# Reading substitutions in a minibinder against adenosylcobinamide amidohydrolase

Target, adenosylcobinamide amidohydrolase from Methanomassiliicoccales (possibly one domain of it): MMPKADVRIEYVNDYPVAVIVFDERVEILSSCVSNGGLRETDTIIIMQVDSTYNHDDPQVDIDHVIEQLDLPEDTVSFMTAAEVDRVISDVTTSYDGYQARAIATAGLSNQVVAGDILENYEERHRISMERRNRLMHAGTINIIGISEIPLTDAAKVNSIIAMTEAKTAAMNDLGFKETGTTSDAIAIVCPKEGERVNYAGTGFGVGIALARSVRDAVRRCLIKRGDFPYDMSDEESKELRRRYA

Starting minibinder, 68 residues: MLYRFSDEDDEEEELTRAEIRALSDDEYFDVRYYTVRRAARLIREGKVDGDEDDAYDYFDDPAALVAV

Modelled complex:
Amino acid sequence: MMPKADVRIEYVNDYPVAVIVFDERVEILSSCVSNGGLRETDTIIIMQVDSTYNHDDPQVDIDHVIEQLDLPEDTVSFMTAAEVDRVISDVTTSYDGYQARAIATAGLSNQVVAGDILENYEERHRISMERRNRLMHAGTINIIGISEIPLTDAAKVNSIIAMTEAKTAAMNDLGFKETGTTSDAIAIVCPKEGERVNYAGTGFGVGIALARSVRDAVRRCLIKRGDFPYDMSDEESKELRRRYA
Amino acid sequence: MLYRFSDEDDEEEELTRAEIRALSDDEYFDVRYYTVRRAARLIREGKVDGDEDDAYDYFDDPAALVAV
């Protein structure tokens, strides 16, 4: 049975925080800096940060939000400069009897083709070190995939492949040639109890459901934010908006 | 900063943060869509220093965010 979660928007210092509370403890594997890696939790947040904040240690900001909202210490936390309360998208799909849900935020800046070497890498690196991650926070895509069925650790990794490919497919659907941003983050969530499956890639039912959910959720985020290629005509942008509405 | 074009005054309007937060979802889309294209145009025309890929930042400084 799908872990049930309510998504609510709270505000801390006038910045939105998406708070996702599961009705049971879940397994999670994530790239989050706060309570990342493989663990159990019942709470995930996506917190918006201010561009004028200029804080050096994101854990300090995360701890403040956790304390203000009286959240558990094992809360898994994402961050973004995108307007969380405007762009958050929550999509559930089913395929071949398997259900999956994706909760995402997205805001593009510094989108890249994975594997390209940035033309001004040394300058960007120096500026980022001097300004403490200012350029790295210009955009990101945050993805929380939720599987109906329990996954082995290998299947969790397998699902992250499928969801990452789905993210890129969403960008390509809107005319972007890039594969993501420099700061994308992802989590896979599944039930603790029950028989685990070994596969969750693009060729297996739950992996297909995860990929479809992520692709749709990321597209919705970008459309809500108006993120289309800056050189795309208004006519083409309107067509894509209608197609994927 | 986010911008919109005012047909009444035939000029651009810079929005305050309070105004941005008060926008409807449709208005939010329109303002963001316009702002990105404005930034890219100004960079391309040499009126503002920058990379066109930075047009999505709207010349704002996003707060520190770490994907570590």

The site included the target's Glu83 and Arg86, its Ser109 and Gln111, and a stretch from Ile223 to Arg241. The binder met it mainly through its second and third helices. All structures and outcomes here were computed, with binding predicted from modelled interfaces and never measured. Substitutions always refer to the binder.

## 1. Phe59Trp

The Phe59Trp variant's predicted affinity was about the same as the starting design's. Neither ring made steady target contact from this loop position. The pose shifted, trading some contacts elsewhere, and the starting design remained the running best.

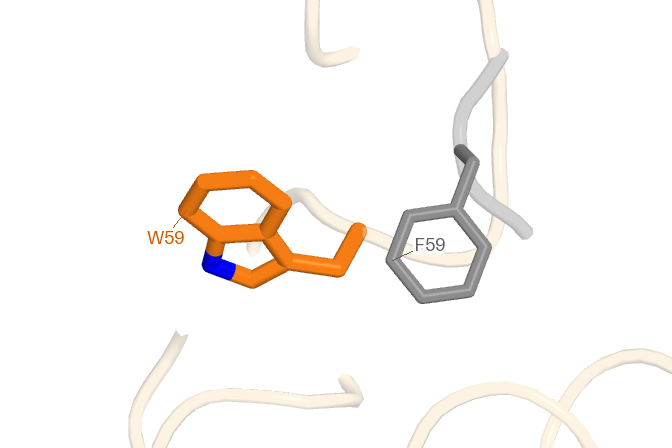
Phe59Trp, with no target residue near enough to draw; close-ups show old side chains in gray, new ones in orange and target residues in blue. Each close-up shows one of several predicted models, with close polar atoms joined by dashes; the text goes by what most predictions agree on, which may be fewer bonds.

## 2. Tyr28Lys/Tyr56Phe

With Tyr28Lys/Tyr56Phe in place, the target was predicted to be engaged far worse, with no reliable pose. Tyr28, in helix 2, had hydrogen-bonded to target Glu83 and lain against Arg86. Tyr56, in helix 3, had hydrogen-bonded to the target backbone at Phe228 and Tyr230. Lysine would bring a positive charge near Arg86, and phenylalanine lacks the hydroxyl. Either could have hurt, and both were dropped.

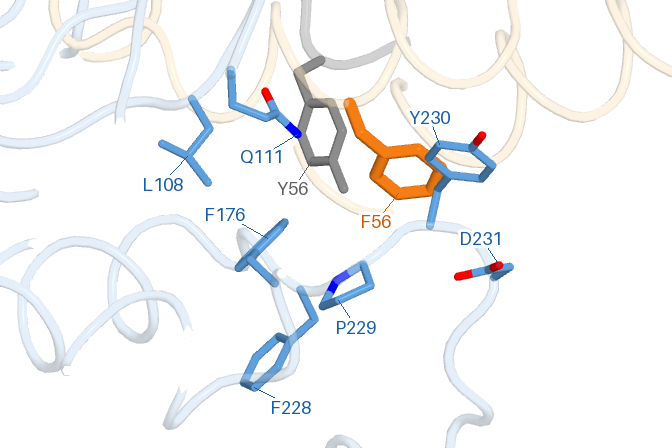
Tyr56Phe with target Gln111, Phe176, Phe228 and Tyr230.

## 3. Arg17His

The modelled grip of the Arg17His variant tightened greatly. Arg17, in helix 1, had no lasting target contact, whereas histidine settled against target Asp14 and Tyr15. A compact ring may suit that surface better than a long, flexible chain. The pose also shifted, bringing binder Tyr28 against target Val87 and Lys224, so the gain may not have been purely local. This became the running best.

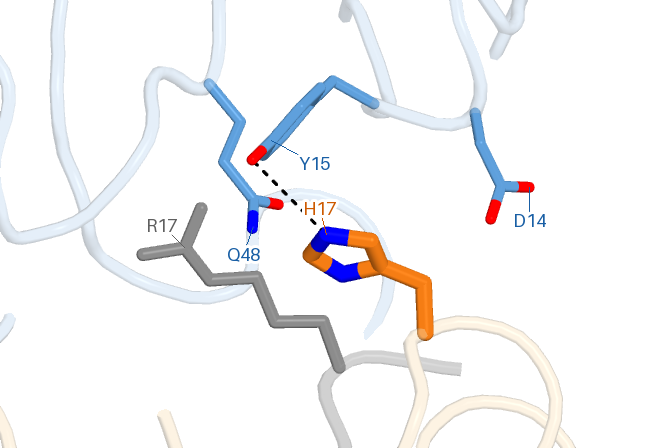
Arg17His with target Asp14, Tyr15 and Gln48.

## 4. Leu23Glu

For Leu23Glu, predicted binding was much weaker than for the running best, and no dependable pose emerged. Leu23, in the loop after helix 1, had hydrogen-bonded to target Arg86 through its backbone. Glutamate could do likewise, so that contact did not explain the loss. Perhaps the hydrophobic side chain held the loop in shape. Leucine stayed.

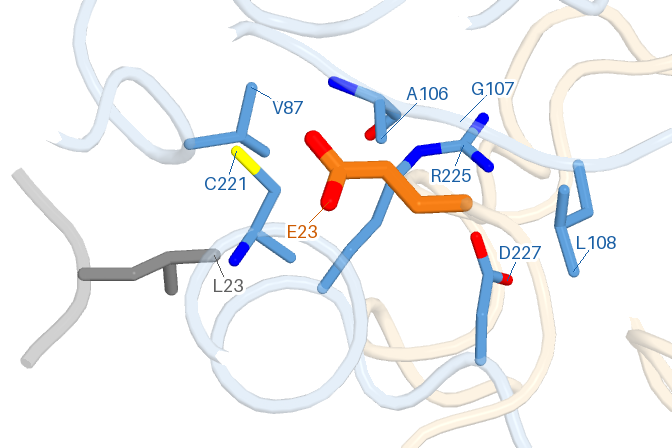
Leu23Glu with target Val87, Leu108, Arg225 and Asp227.

## 5. Tyr33Met

In this model, Tyr33Met appeared to leave the binder far worse at binding, with its placement uncertain. From helix 2, Tyr33 had rested on target Gly226 and Phe228 and hydrogen-bonded to Asp234 and Ser237. Methionine offers neither a flat ring nor a hydroxyl, which probably made it a poor fit for this partly polar patch. Tyrosine was kept.

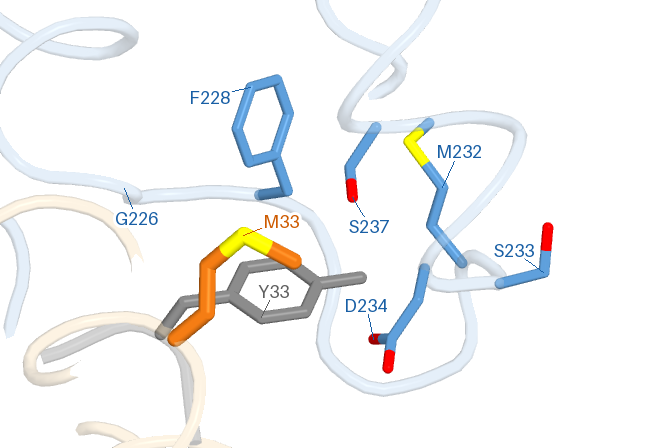
Tyr33Met with target Gly226, Phe228, Asp234 and Ser237.

## 6. Arg37Gly

The Arg37Gly variant's predicted affinity fell sharply, and it had no convincing pose. Arg37, also in helix 2, had hydrogen-bonded to the target backbone at Pro229 and Met232 and to Ser237. It also formed a salt bridge with Asp234 and leaned on Tyr230. Glycine removed the side chain behind that network and may have destabilized the helix too. It was discarded.

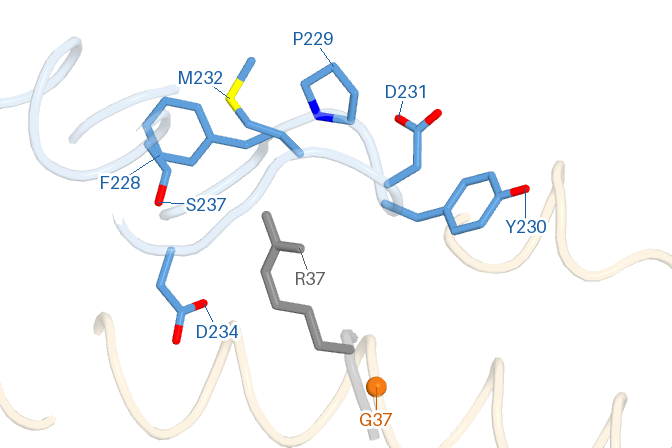
Arg37Gly with target Pro229, Tyr230, Met232, Asp234 and Ser237.

## 7. Leu2Ile/Asp54Glu

With Leu2Ile/Asp54Glu in place, the modelled binder engaged the target about as well as the running best did. Near the N-terminus, isoleucine sat against target Glu83, which leucine had only grazed. In helix 3, Asp54 had no steady contact, while the longer glutamate approached the like-charged target Glu119. The effects may have cancelled or both been small. Neither substitution was kept.

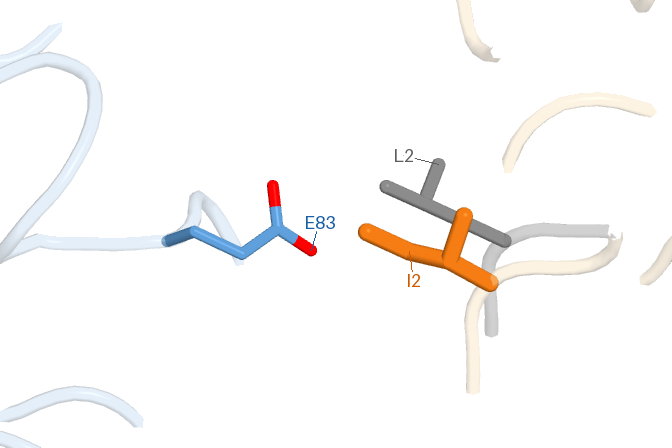
Leu2Ile with target Glu83.

## 8. Met1Ile

The predicted grip of the Met1Ile variant loosened drastically, and the model could not place it reliably. Met1 had made a backbone hydrogen bond to target Ser51, which isoleucine could in principle retain. The contacts left this result unexplained, and methionine stayed.

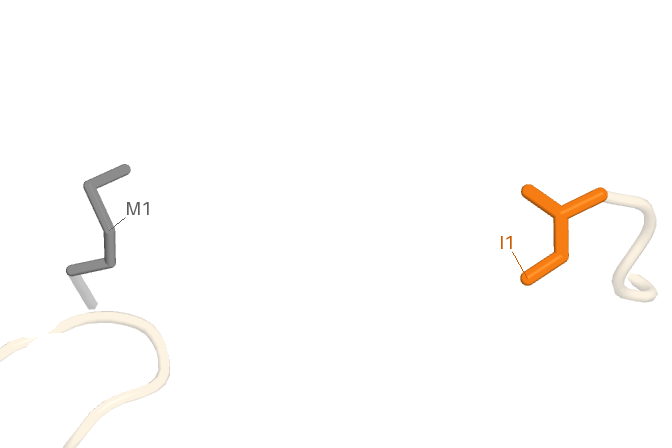
Met1Ile, with no target residue near enough to draw.

## 9. Tyr28Ala/Phe29Leu

For Tyr28Ala/Phe29Leu, computed binding was greatly weakened, with no trustworthy pose. Tyr28 had hydrogen-bonded to target Glu83 and nestled among Arg86, Val87, Lys224 and Arg225. Phe29 had covered target Gly226, Phe228 and Arg241. Shrinking two adjacent aromatics probably removed much buried surface, though their shares could not be separated. Both rings were retained.

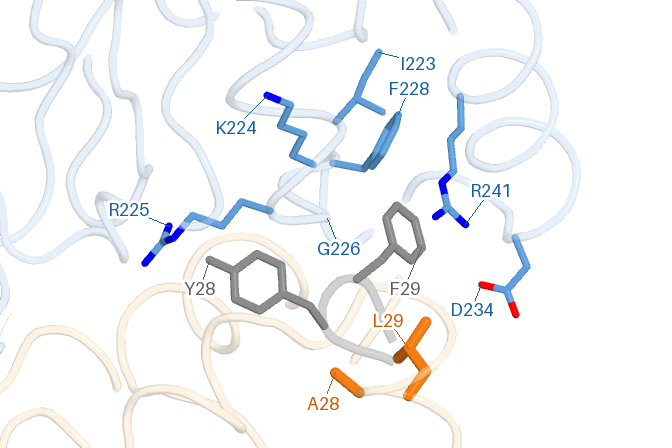
Tyr28Ala/Phe29Leu with target Lys224, Arg225, Gly226, Phe228 and Arg241.

## 10. Tyr34Lys/Pro62Asp

In this model, Tyr34Lys/Pro62Asp appeared to leave the binder worse at binding. In helix 2, lysine lost the light contact Tyr34 had with target Asp234 and Lys238. In helix 4, aspartate brushed target Ser51 and Ser109, where proline had no steady contact. The pose shifted, taking binder Tyr28 off target Val87 and Tyr33 off Gly226, and placing binder Asp53 near the like-charged target Glu178. These indirect effects may explain the decline. The pair was dropped.

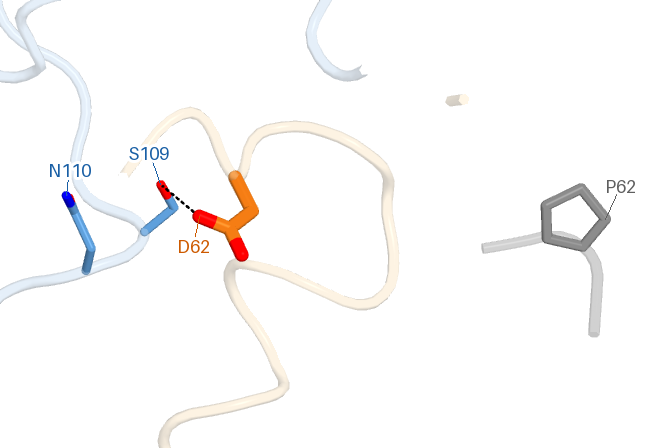
Pro62Asp with target Ser109 and Asn110.

## 11. Tyr56Leu

The Tyr56Leu variant's predicted affinity dropped steeply, leaving no credible pose. Tyr56 had fitted against target Ser109, Gln111, Phe176 and Tyr230 while hydrogen-bonding to the backbone at Phe228 and Tyr230. Leucine is shorter and has no polar tip, so it probably could not span those partners. Tyrosine stayed.

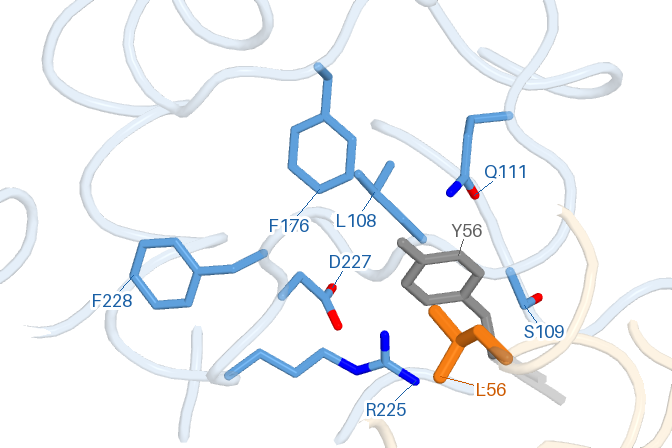
Tyr56Leu with target Ser109, Gln111, Phe176 and Phe228.

## 12. Asp60Tyr

With Asp60Tyr in place, the target was predicted to be engaged better than by the running best. In the loop after helix 3, aspartate had touched only target Ser51. Tyrosine kept that contact, reached Ala81 and Ala138, and hydrogen-bonded to Arg225. A large, uncharged ring plausibly suited these small residues better than a carboxylate. This became the running best.

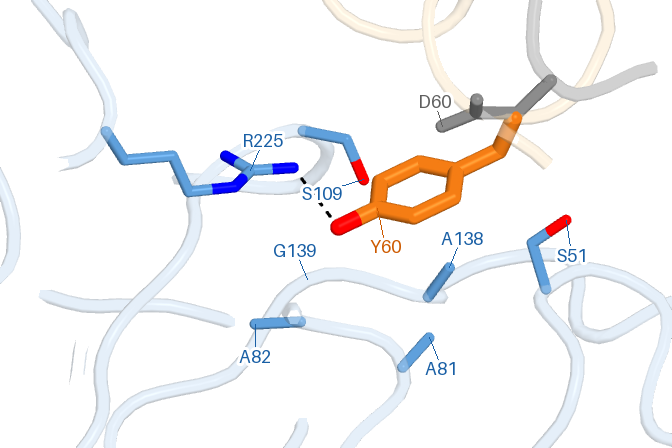
Asp60Tyr with target Ser51, Ala81, Ala138 and Arg225.

## 13. Arg37Ile/Ala40Met

The modelled grip of the Arg37Ile/Ala40Met variant loosened severely, and its pose was unresolved. Isoleucine could not supply Arg37's hydrogen bonds or its salt bridge to target Asp234, consistent with the glycine result. Ala40, a turn further along helix 2, had sat against target Tyr230, where methionine might be crowded, but it was not tested alone. Neither was kept.

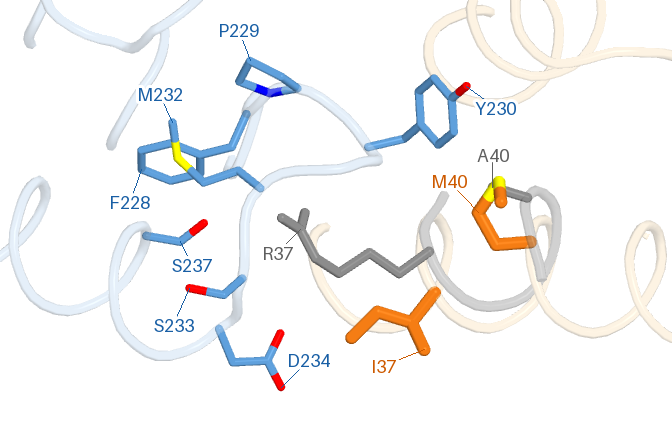
Arg37Ile/Ala40Met with target Pro229, Tyr230, Met232 and Asp234.

## 14. Leu2Phe/Tyr60Phe

For Leu2Phe/Tyr60Phe, predicted binding improved on the running best. Phe2 lightly touched target Ser51 and Leu135, where leucine had no steady contact in the preceding design. Phe60 lay against target Glu83, giving up tyrosine's contacts, including the hydrogen bond to Arg225. That bond therefore seemed dispensable, but the contacts did not clearly explain the gain, and neither substitution could be credited alone. Both were carried forward.

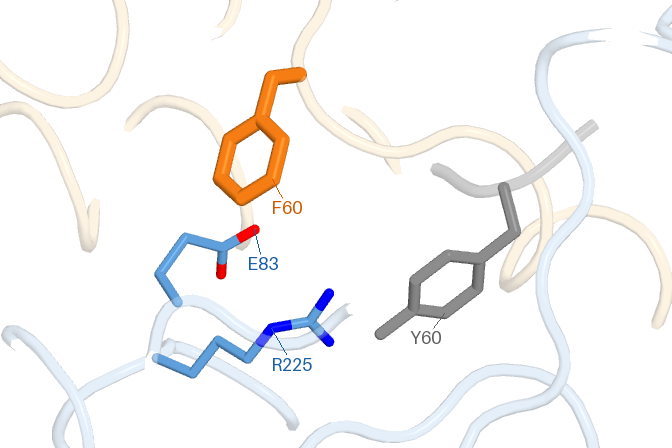
Tyr60Phe with target Glu83 and Arg225.

## 15. Tyr33Phe/Tyr56Phe

In this model, Tyr33Phe/Tyr56Phe appeared to leave the binder far worse at binding. Phe33 still touched target Phe228, Asp234 and Ser237 but lost both hydrogen bonds. Phe56 stayed against target Ser109 and Gln111 and gained Leu108, but lost Phe176 and Tyr230, including the backbone hydrogen bond. The pose shifted, and binder Arg37 no longer leaned on target Tyr230. Since both rings remained, at least one hydroxyl probably mattered. The pair was dropped.

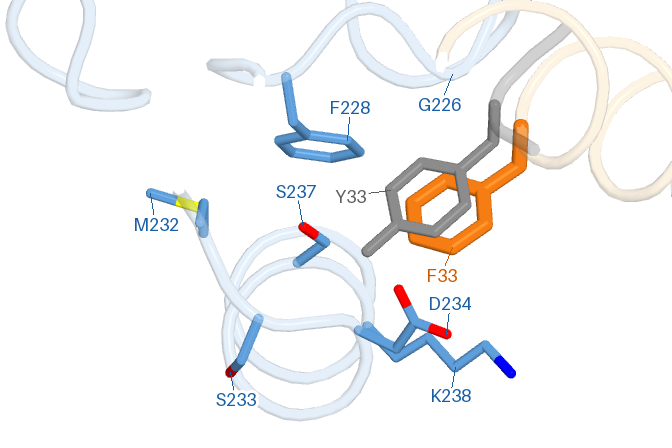
Tyr33Phe with target Phe228, Asp234 and Ser237.

## What the predictions favor

The best design was candidate 14, which carried Leu2Phe/Arg17His/Asp60Phe and was predicted to bind far better than the start.

Final sequence: MFYRFSDEDDEEEELTHAEIRALSDDEYFDVRYYTVRRAARLIREGKVDGDEDDAYDYFFDPAALVAV

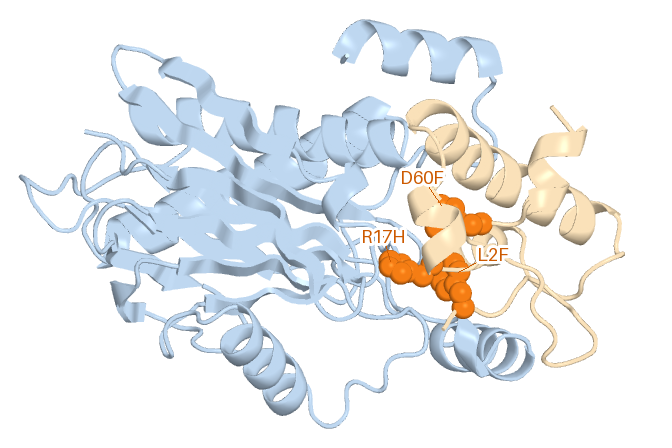
The final complex, with the target pale blue, the binder pale orange and side chains that differ from the start as orange spheres.

The predictions favored a core of aromatic and hydrogen-bonding side chains: binder Tyr33 against target Asp234 and Ser237, Arg37 along the Pro229 to Asp234 stretch, and Tyr56 between Gln111, Phe176 and Tyr230. Binder Tyr28 and Phe29 added broad contact, though they were only changed in paired substitutions. Gains came outside that core, from histidine at binder position 17 beside target Asp14 and Tyr15, and from an aromatic ring at position 60.

The predictions argued against shrinking the core aromatics, removing the hydroxyls at binder positions 33 and 56 together, or replacing Arg37 with a side chain unable to hydrogen-bond. They also disfavored a charge at Leu23 and isoleucine at Met1, even though those binder residues contacted the target through their backbones.